# Tuning a minibinder against a sigma-70 region 2 protein

The target is an RNA polymerase sigma-70 region 2 domain-containing protein from Planctomycetaceae, or possibly one domain of it.

Target sequence: MNDVIVNNEFFQQLLRHQGQLHAYVLSLVGNTSDARDVLQDINQCLLEKQNSFTQGTNFLAWSRKVAFYKIQSYWRDQSRSRVLFDDDLLNSMSETINSMPDIYNEQIEAMRSCLTQLPEDKRTLMQQRYGQFLPLKSIADYWGKSEKAISVMLLRIRLRLQDCIQKTIAARTRF

Starting binder: SDRKERAIKLFIFINSAAKKLFELAKKKVEKYAKEEGLSPKEVKELKKEARKILKNFVEILEEQVFYELIL

Computed backbone of the complex, before any changes:
Amino acid sequence: MNDVIVNNEFFQQLLRHQGQLHAYVLSLVGNTSDARDVLQDINQCLLEKQNSFTQGTNFLAWSRKVAFYKIQSYWRDQSRSRVLFDDDLLNSMSETINSMPDIYNEQIEAMRSCLTQLPEDKRTLMQQRYGQFLPLKSIADYWGKSEKAISVMLLRIRLRLQDCIQKTIAARTRF
Amino acid sequence: SDRKERAIKLFIFINSAAKKLFELAKKKVEKYAKEEGLSPKEVKELKKEARKILKNFVEILEEQVFYELIL
């Protein structure tokens, strides 16, 4: 009797969290094709283990535990260098993700696509500011511009990315 | 303002976590190399591979922070 009620809520939770699970797997596996295959295995495992999920508890936390086990198996099957990504390192990577706010996978995938469409100089500027954490003064000195000019350039890039992301997501919801 | 502060905290957190992850990976490669008797060339290639994987992990997390700043 309990299986029937949990199955309905479980399936809705599974569908609701697919984007978050995909982002988790992609972060730990690091390539889109393998992450998709691992996520498929995870989803099958989650369905087989649905009776182990306690309704009303944190589905994302529980499902990430199941996913982590499958990701460990993935790394054990990889080349020699990837075998080094065992419990300690994978746990540290997983805890880094678990300490971040939830971000929808669809928006992240659109953002990645839109970033690759930027001209190389604009990607360099974004990497200096957001990837290398350089202060605006250092970036301004590098580019031979004022800090205000760099701030304006960054704002324009952000607006362009917002437009690209919104259009990309809208295109994906058609057909 | 709260969104900018949150994004700055996330970048600082990612940078701190990245430094710890790179050091942990370096120690694991060195331990594995000692146990398996790897040559210096093999050790260098393993460290390079580990850095590549962790750099990709960090880049994916940084993209999530860009989302917080932009949207």

All structures and binding effects here are computed predictions, not experimental measurements.

## 1. F13L, F57M and V65F

Binder F13, on the first helix, rests against target T96, S99 and M100. On the second helix, F57 nestles among target S27, L28, M93, T96 and I97, while V65 has no steady partner. Next to the parent sequence, here the starting binder, this design is predicted to bind far worse.

No reliable placement on the target emerges. Losing two aromatic rings may leave hydrophobic surface poorly covered, but the added bulk at 65 could also matter.

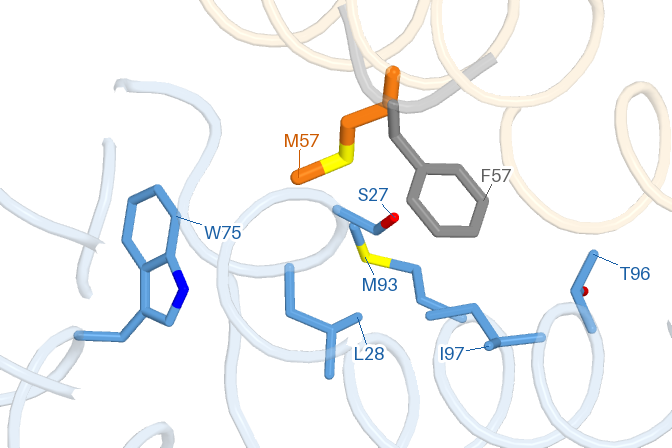
Binder swap F57M overlaid on the parent pose near target L28, M93 and I97, with the old side chain gray, the new one orange and target residues blue. The close-ups each come from a single predicted structure, whose polar contacts are dashed; the discussion ignores those that don't recur across predictions.

## 2. F11P, I12F and L24V

In the binder's first helix, F11 touches target F133, L24 touches target L89, and I12 makes no lasting contact. If tested, this design should come out behind the parent sequence.

Its binding position is uncertain. Proline is a plausible culprit, since it removes both a ring and the backbone hydrogen-bond donor a helix needs, though the three effects cannot be separated.

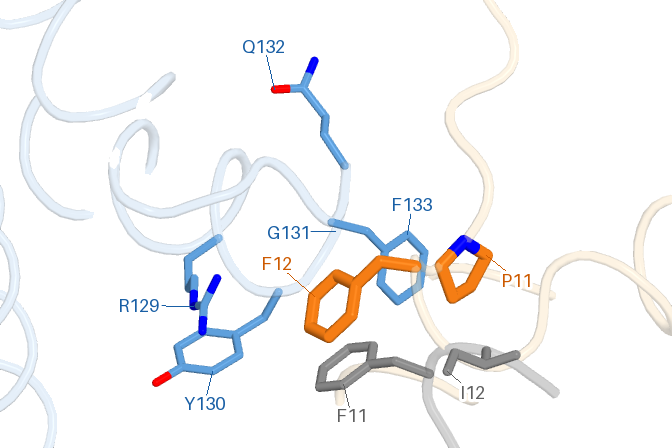
Binder swaps I12F and F11P overlaid on the parent pose near target R129, Y130 and F133.

## 3. L21Q, Y32N and L54S

Binder L21 lies against target S92 and M93, and binder L54 meets target F85 and M93 from the other helix. Binder Y32 has no consistent partner. With these swaps, predicted binding appears greatly diminished.

The binder finds no convincing pose. Both leucines become polar, which probably weakens the greasy cover over target M93, although Y32N may contribute too.

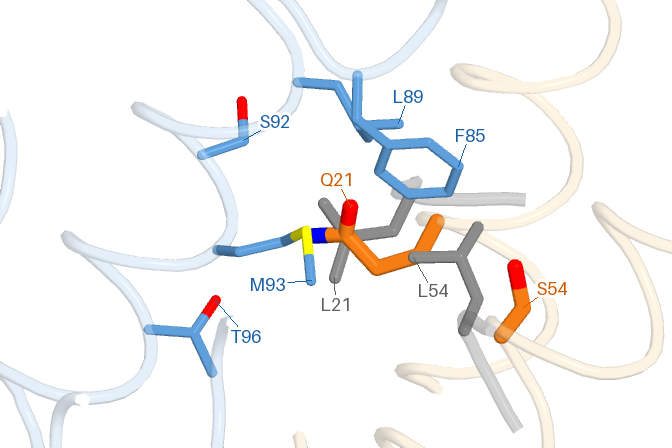
Binder swaps L21Q and L54S overlaid on the parent pose near target F85, S92 and M93.

## 4. F66E

Binder F66, late in the second helix, leans on target M126 and Y130. Compared with the parent sequence, the F66E variant is predicted to bind better.

The binder shifts, and E66 sits against target G131. Binder Y67 gains contacts with target R112 and L115, and binder L71 with target Q107. Removing the ring may let the helix end settle more favorably, so a hydrophobic contact is not always worth keeping. This design becomes the parent sequence.

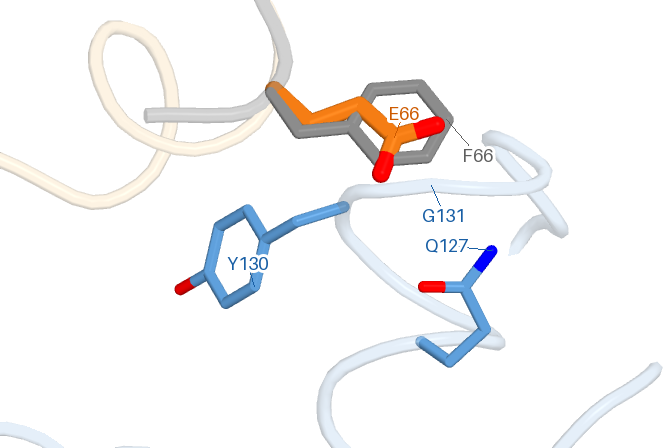
Binder swap F66E near target Q127, Y130 and G131, with the old binder overlaid on the new pose.

## 5. L61E

Binder L61, in the second helix, contacts target M100. In a test, L61E would be expected to fall far behind the parent sequence.

No dependable complex is modelled. Glutamate probably pays a heavy price for shedding water beside a methionine, which offers no compensating charge. The residue that is welcome at 66 seems badly suited here.

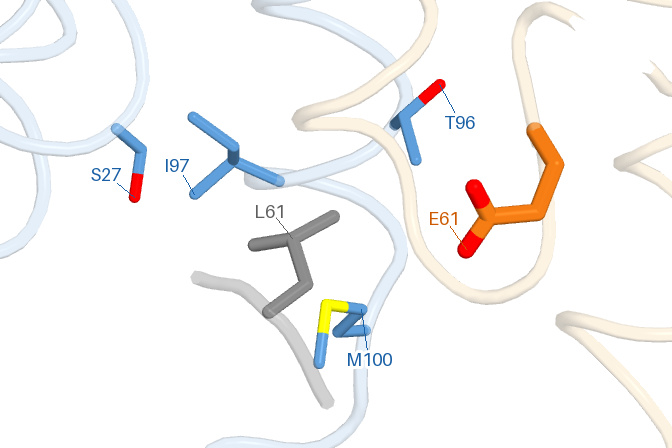
Binder swap L61E overlaid on the parent pose near target T96, I97 and M100.

## 6. I53K and I60M

On the binder's second helix, I53 touches target F85, and I60 covers target L26, S27 and G30. With this pair of swaps, modelled binding is sharply reduced.

The pose cannot be placed with confidence. Lysine brings a charge to a hydrophobic contact, and methionine replaces a compact branched side chain with a longer, flexible one. Either could be responsible.

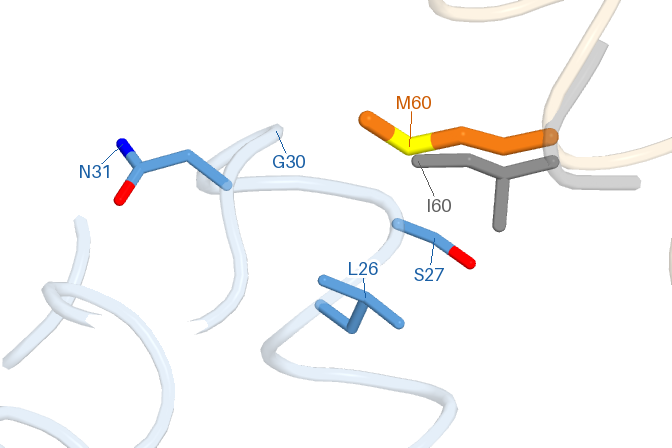
Binder swap I60M overlaid on the parent pose near target L26, S27 and G30.

## 7. F13P

In the current parent sequence, binder F13 contacts target S99 and M100. The F13P variant is predicted to bind much worse.

P13 holds no steady contact, and the binder moves. Its L10, F11 and A17 lose target P101, F133 and T96, respectively, while its I8 meets target L155, R158 and L159. Proline likely distorts the first helix, and the missing ring, also absent in design 1, may add to the cost.

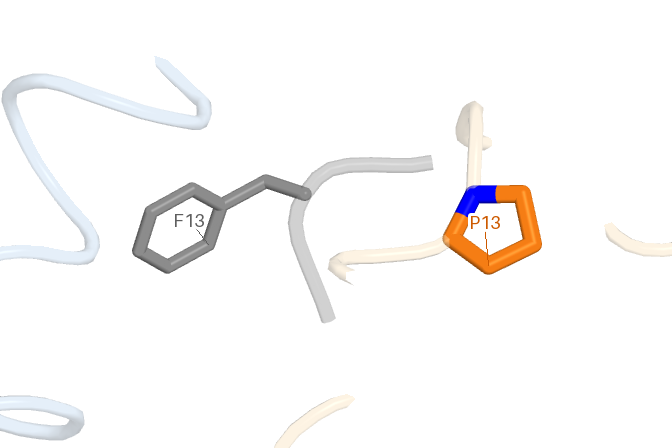
Binder swap F13P, with the old binder overlaid on the new pose and no target residue close enough to draw.

## 8. F57L and L69A

Binder F57 occupies the site lined by target S27, L28, M93, T96 and I97, and binder L69 touches target F133. If tested, this design should trail the parent sequence by a wide margin.

No clear binding position results. Both swaps stay nonpolar but shrink the side chain, suggesting that hydrophobicity is insufficient without the shape to fill the site. Their separate costs are unknown.

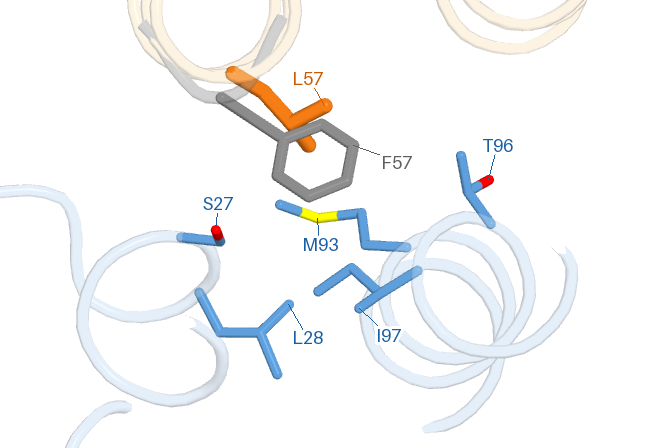
Binder swap F57L overlaid on the parent pose near target L28, M93 and I97.

## 9. I60Y

Binder I60 lies across target L26, S27 and G30. In the presence of I60Y, computed binding appears much weaker.

Y60 keeps target S27 and reaches A23, but leaves L26 and G30. Binder L46 and Q64 also pick up target R80 and Y104, respectively, so new contacts alone do not signal improvement. Together with I60M, this suggests that the site prefers a compact side chain.

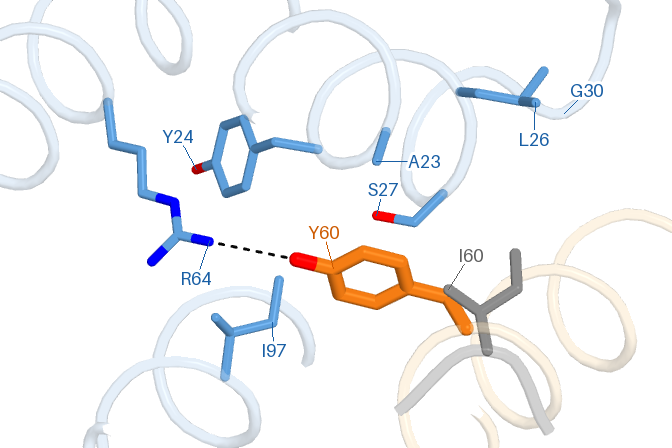
Binder swap I60Y near target A23, L26, S27 and G30.

## 10. V65W

Binder V65, on the second helix, only grazes target I103. Next to the parent sequence, the V65W variant is predicted to bind far worse.

The model yields no trustworthy pose. Tryptophan may crowd the interface or the binder's own helices, as phenylalanine may have done in design 1. A lightly touching residue does not necessarily have room to grow.

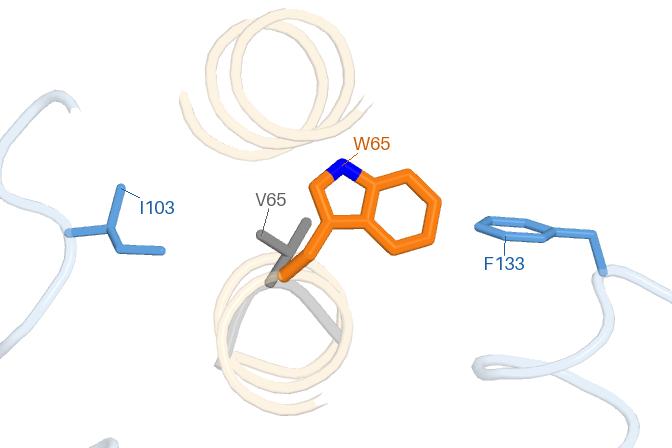
Binder swap V65W overlaid on the parent pose near target I103 and F133.

## 11. R6Y, Y67Q and I70Q

Binder R6 brushes target I103. Near the binder's other end, Y67 contacts target I108, M111, R112 and L115, and I70 contacts target M111, M126 and Y130. This design would be expected to finish well behind the parent sequence.

Neither glutamine keeps a steady partner, and the pose shifts. Binder Y6 finds target Y104, and binder E5 and K9 gain contacts, but L10, N56 and E66 lose theirs with target P101, G30 and G131. Glutamine probably cannot hold the largely hydrophobic patch around target M111, though R6Y may share the blame.

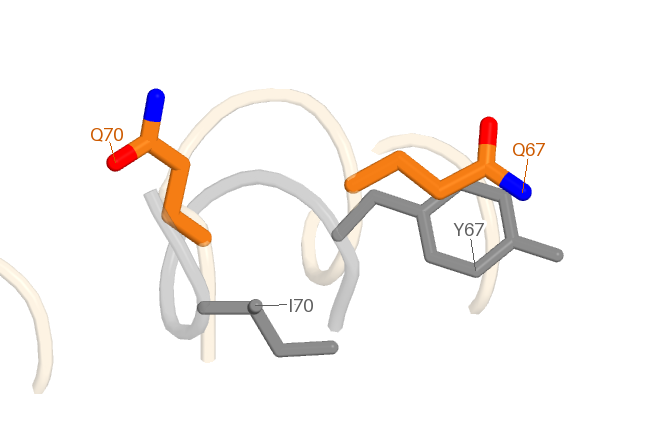
Binder swaps I70Q and Y67Q, with the old binder overlaid on the new pose and no target residue close enough to draw.

## 12. N56D, F57Y and E66W

Binder N56 hydrogen-bonds to the backbone of target G30, binder F57 fills its site by target L28, M93 and I97, and binder E66 touches target G131. With these swaps, predicted binding is greatly diminished.

The binder has no well-defined pose. Aspartate lacks asparagine's side-chain donor, tyrosine adds a hydroxyl to a mostly nonpolar site, and tryptophan restores bulk at 66. Each is a possible cause.

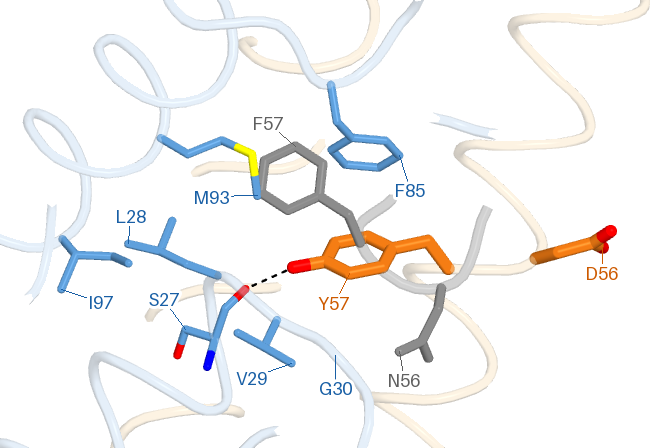
Binder swaps F57Y and N56D near target L28, G30, M93 and I97.

## 13. I53V and Q64S

Binder I53 rests on target F85, while binder Q64 only skims target A23, S27, I103 and R112. Relative to the parent sequence, this design is predicted to bind better.

V53 touches both target W75 and F85, and S64 settles against target I103. Binder K28 gains target L84, and binder N56 moves its hydrogen bond from the backbone of target G30 to that of L26. Smaller side chains may let the second helix seat more closely, and valine, unlike the earlier lysine, keeps 53 nonpolar. Neither swap can be credited alone, and both pass into the new parent sequence.

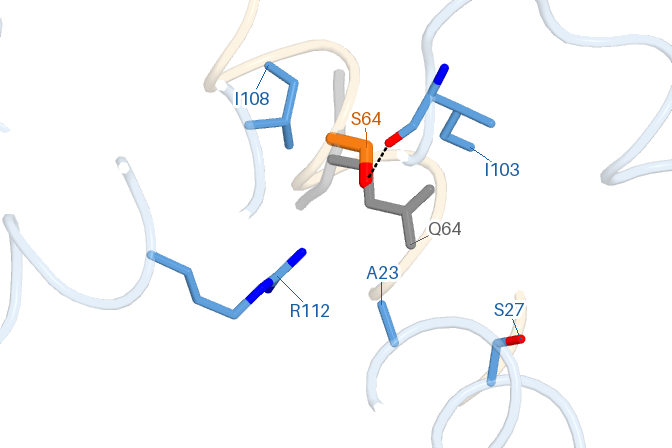
Binder swap Q64S near target A23, S27, I103 and R112.

## 14. L21K, E45K and N56Y

Binder L21 contacts target S92 and M93, and binder E45 lightly touches target R80. Binder N56 bonds to the backbone of target L26 and rests on G30. If tested, this design should land far behind the parent sequence.

No credible pose emerges. Position 21 again loses its hydrophobic character, K45 may repel target R80, and tyrosine is unlikely to reproduce asparagine's close backbone bond. The damage cannot be assigned to one swap.

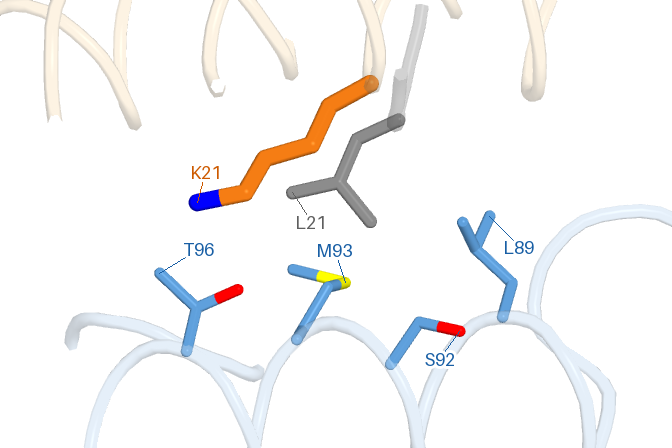
Binder swap L21K overlaid on the parent pose near target L89, S92 and M93.

## 15. K4E, I8K and K52R

Binder K4 and I8, on the first helix, and K52, on the second, all lack steady target contacts. In the presence of these swaps, predicted binding appears enhanced.

E4 forms a salt bridge with target R129, and both E4 and K8 lie against target F133. R52 hydrogen-bonds to the backbone of target G30, while binder E66 loses a hydrogen bond to the backbone of target G131. The gain plausibly comes from adding contacts at the rim while leaving the core intact, though individual contributions are unknown. All three swaps are kept.

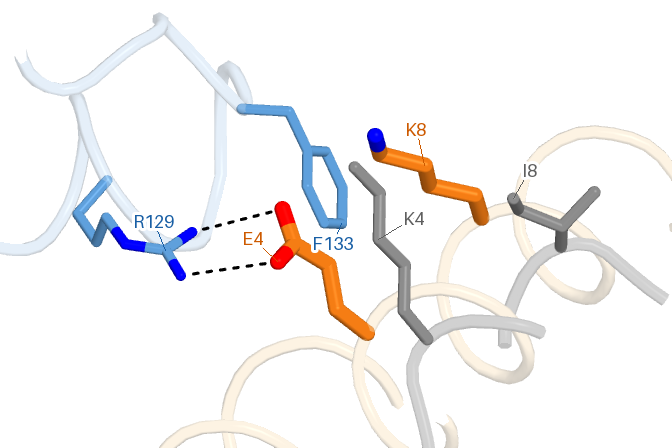
Binder swaps K4E and I8K near target R129 and F133.

## What this target wants

Design 15 is the best overall, carrying K4E, I8K, K52R, I53V, Q64S and F66E. It is predicted to bind far better than the starting binder, with a confidently modelled interface.

Final binder: SDREERAKKLFIFINSAAKKLFELAKKKVEKYAKEEGLSPKEVKELKKEARRVLKNFVEILEESVEYELIL

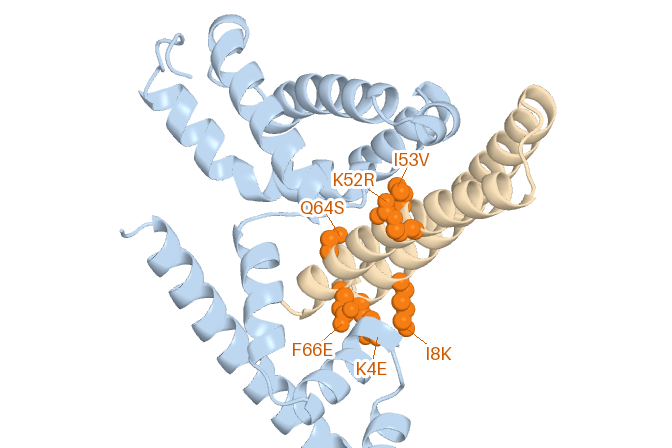
The whole final complex, with the target pale blue, the binder pale orange and side chains that differ from the start as orange spheres.

The predictions favor a closely fitted hydrophobic core. Binder F57 sits among target L28, M93 and I97, binder L21 and L54 cover target M93, and binder F13 and L61 cover target M100. Binder Y67 and I70 hold a second patch around target M111. Compact nonpolar residues suit binder positions 53, 60 and 65, and a small serine fits at 64.

Around that core, the predictions favor polar side chains with suitable partners. Binder E4, K28 and E63 form salt bridges with target R129, D86/D88 and R112, respectively. Binder R52 and N56 donate hydrogen bonds to the target backbone, and glutamate is preferred to phenylalanine at binder position 66.

Single swaps argue most directly against proline at binder position 13, a negative charge at 61 and large rings at 60 or 65. Combined swaps suggest, less firmly, avoiding polar residues at 21, 54, 67 and 70 beyond the existing tyrosine, and leaving F57 unchanged.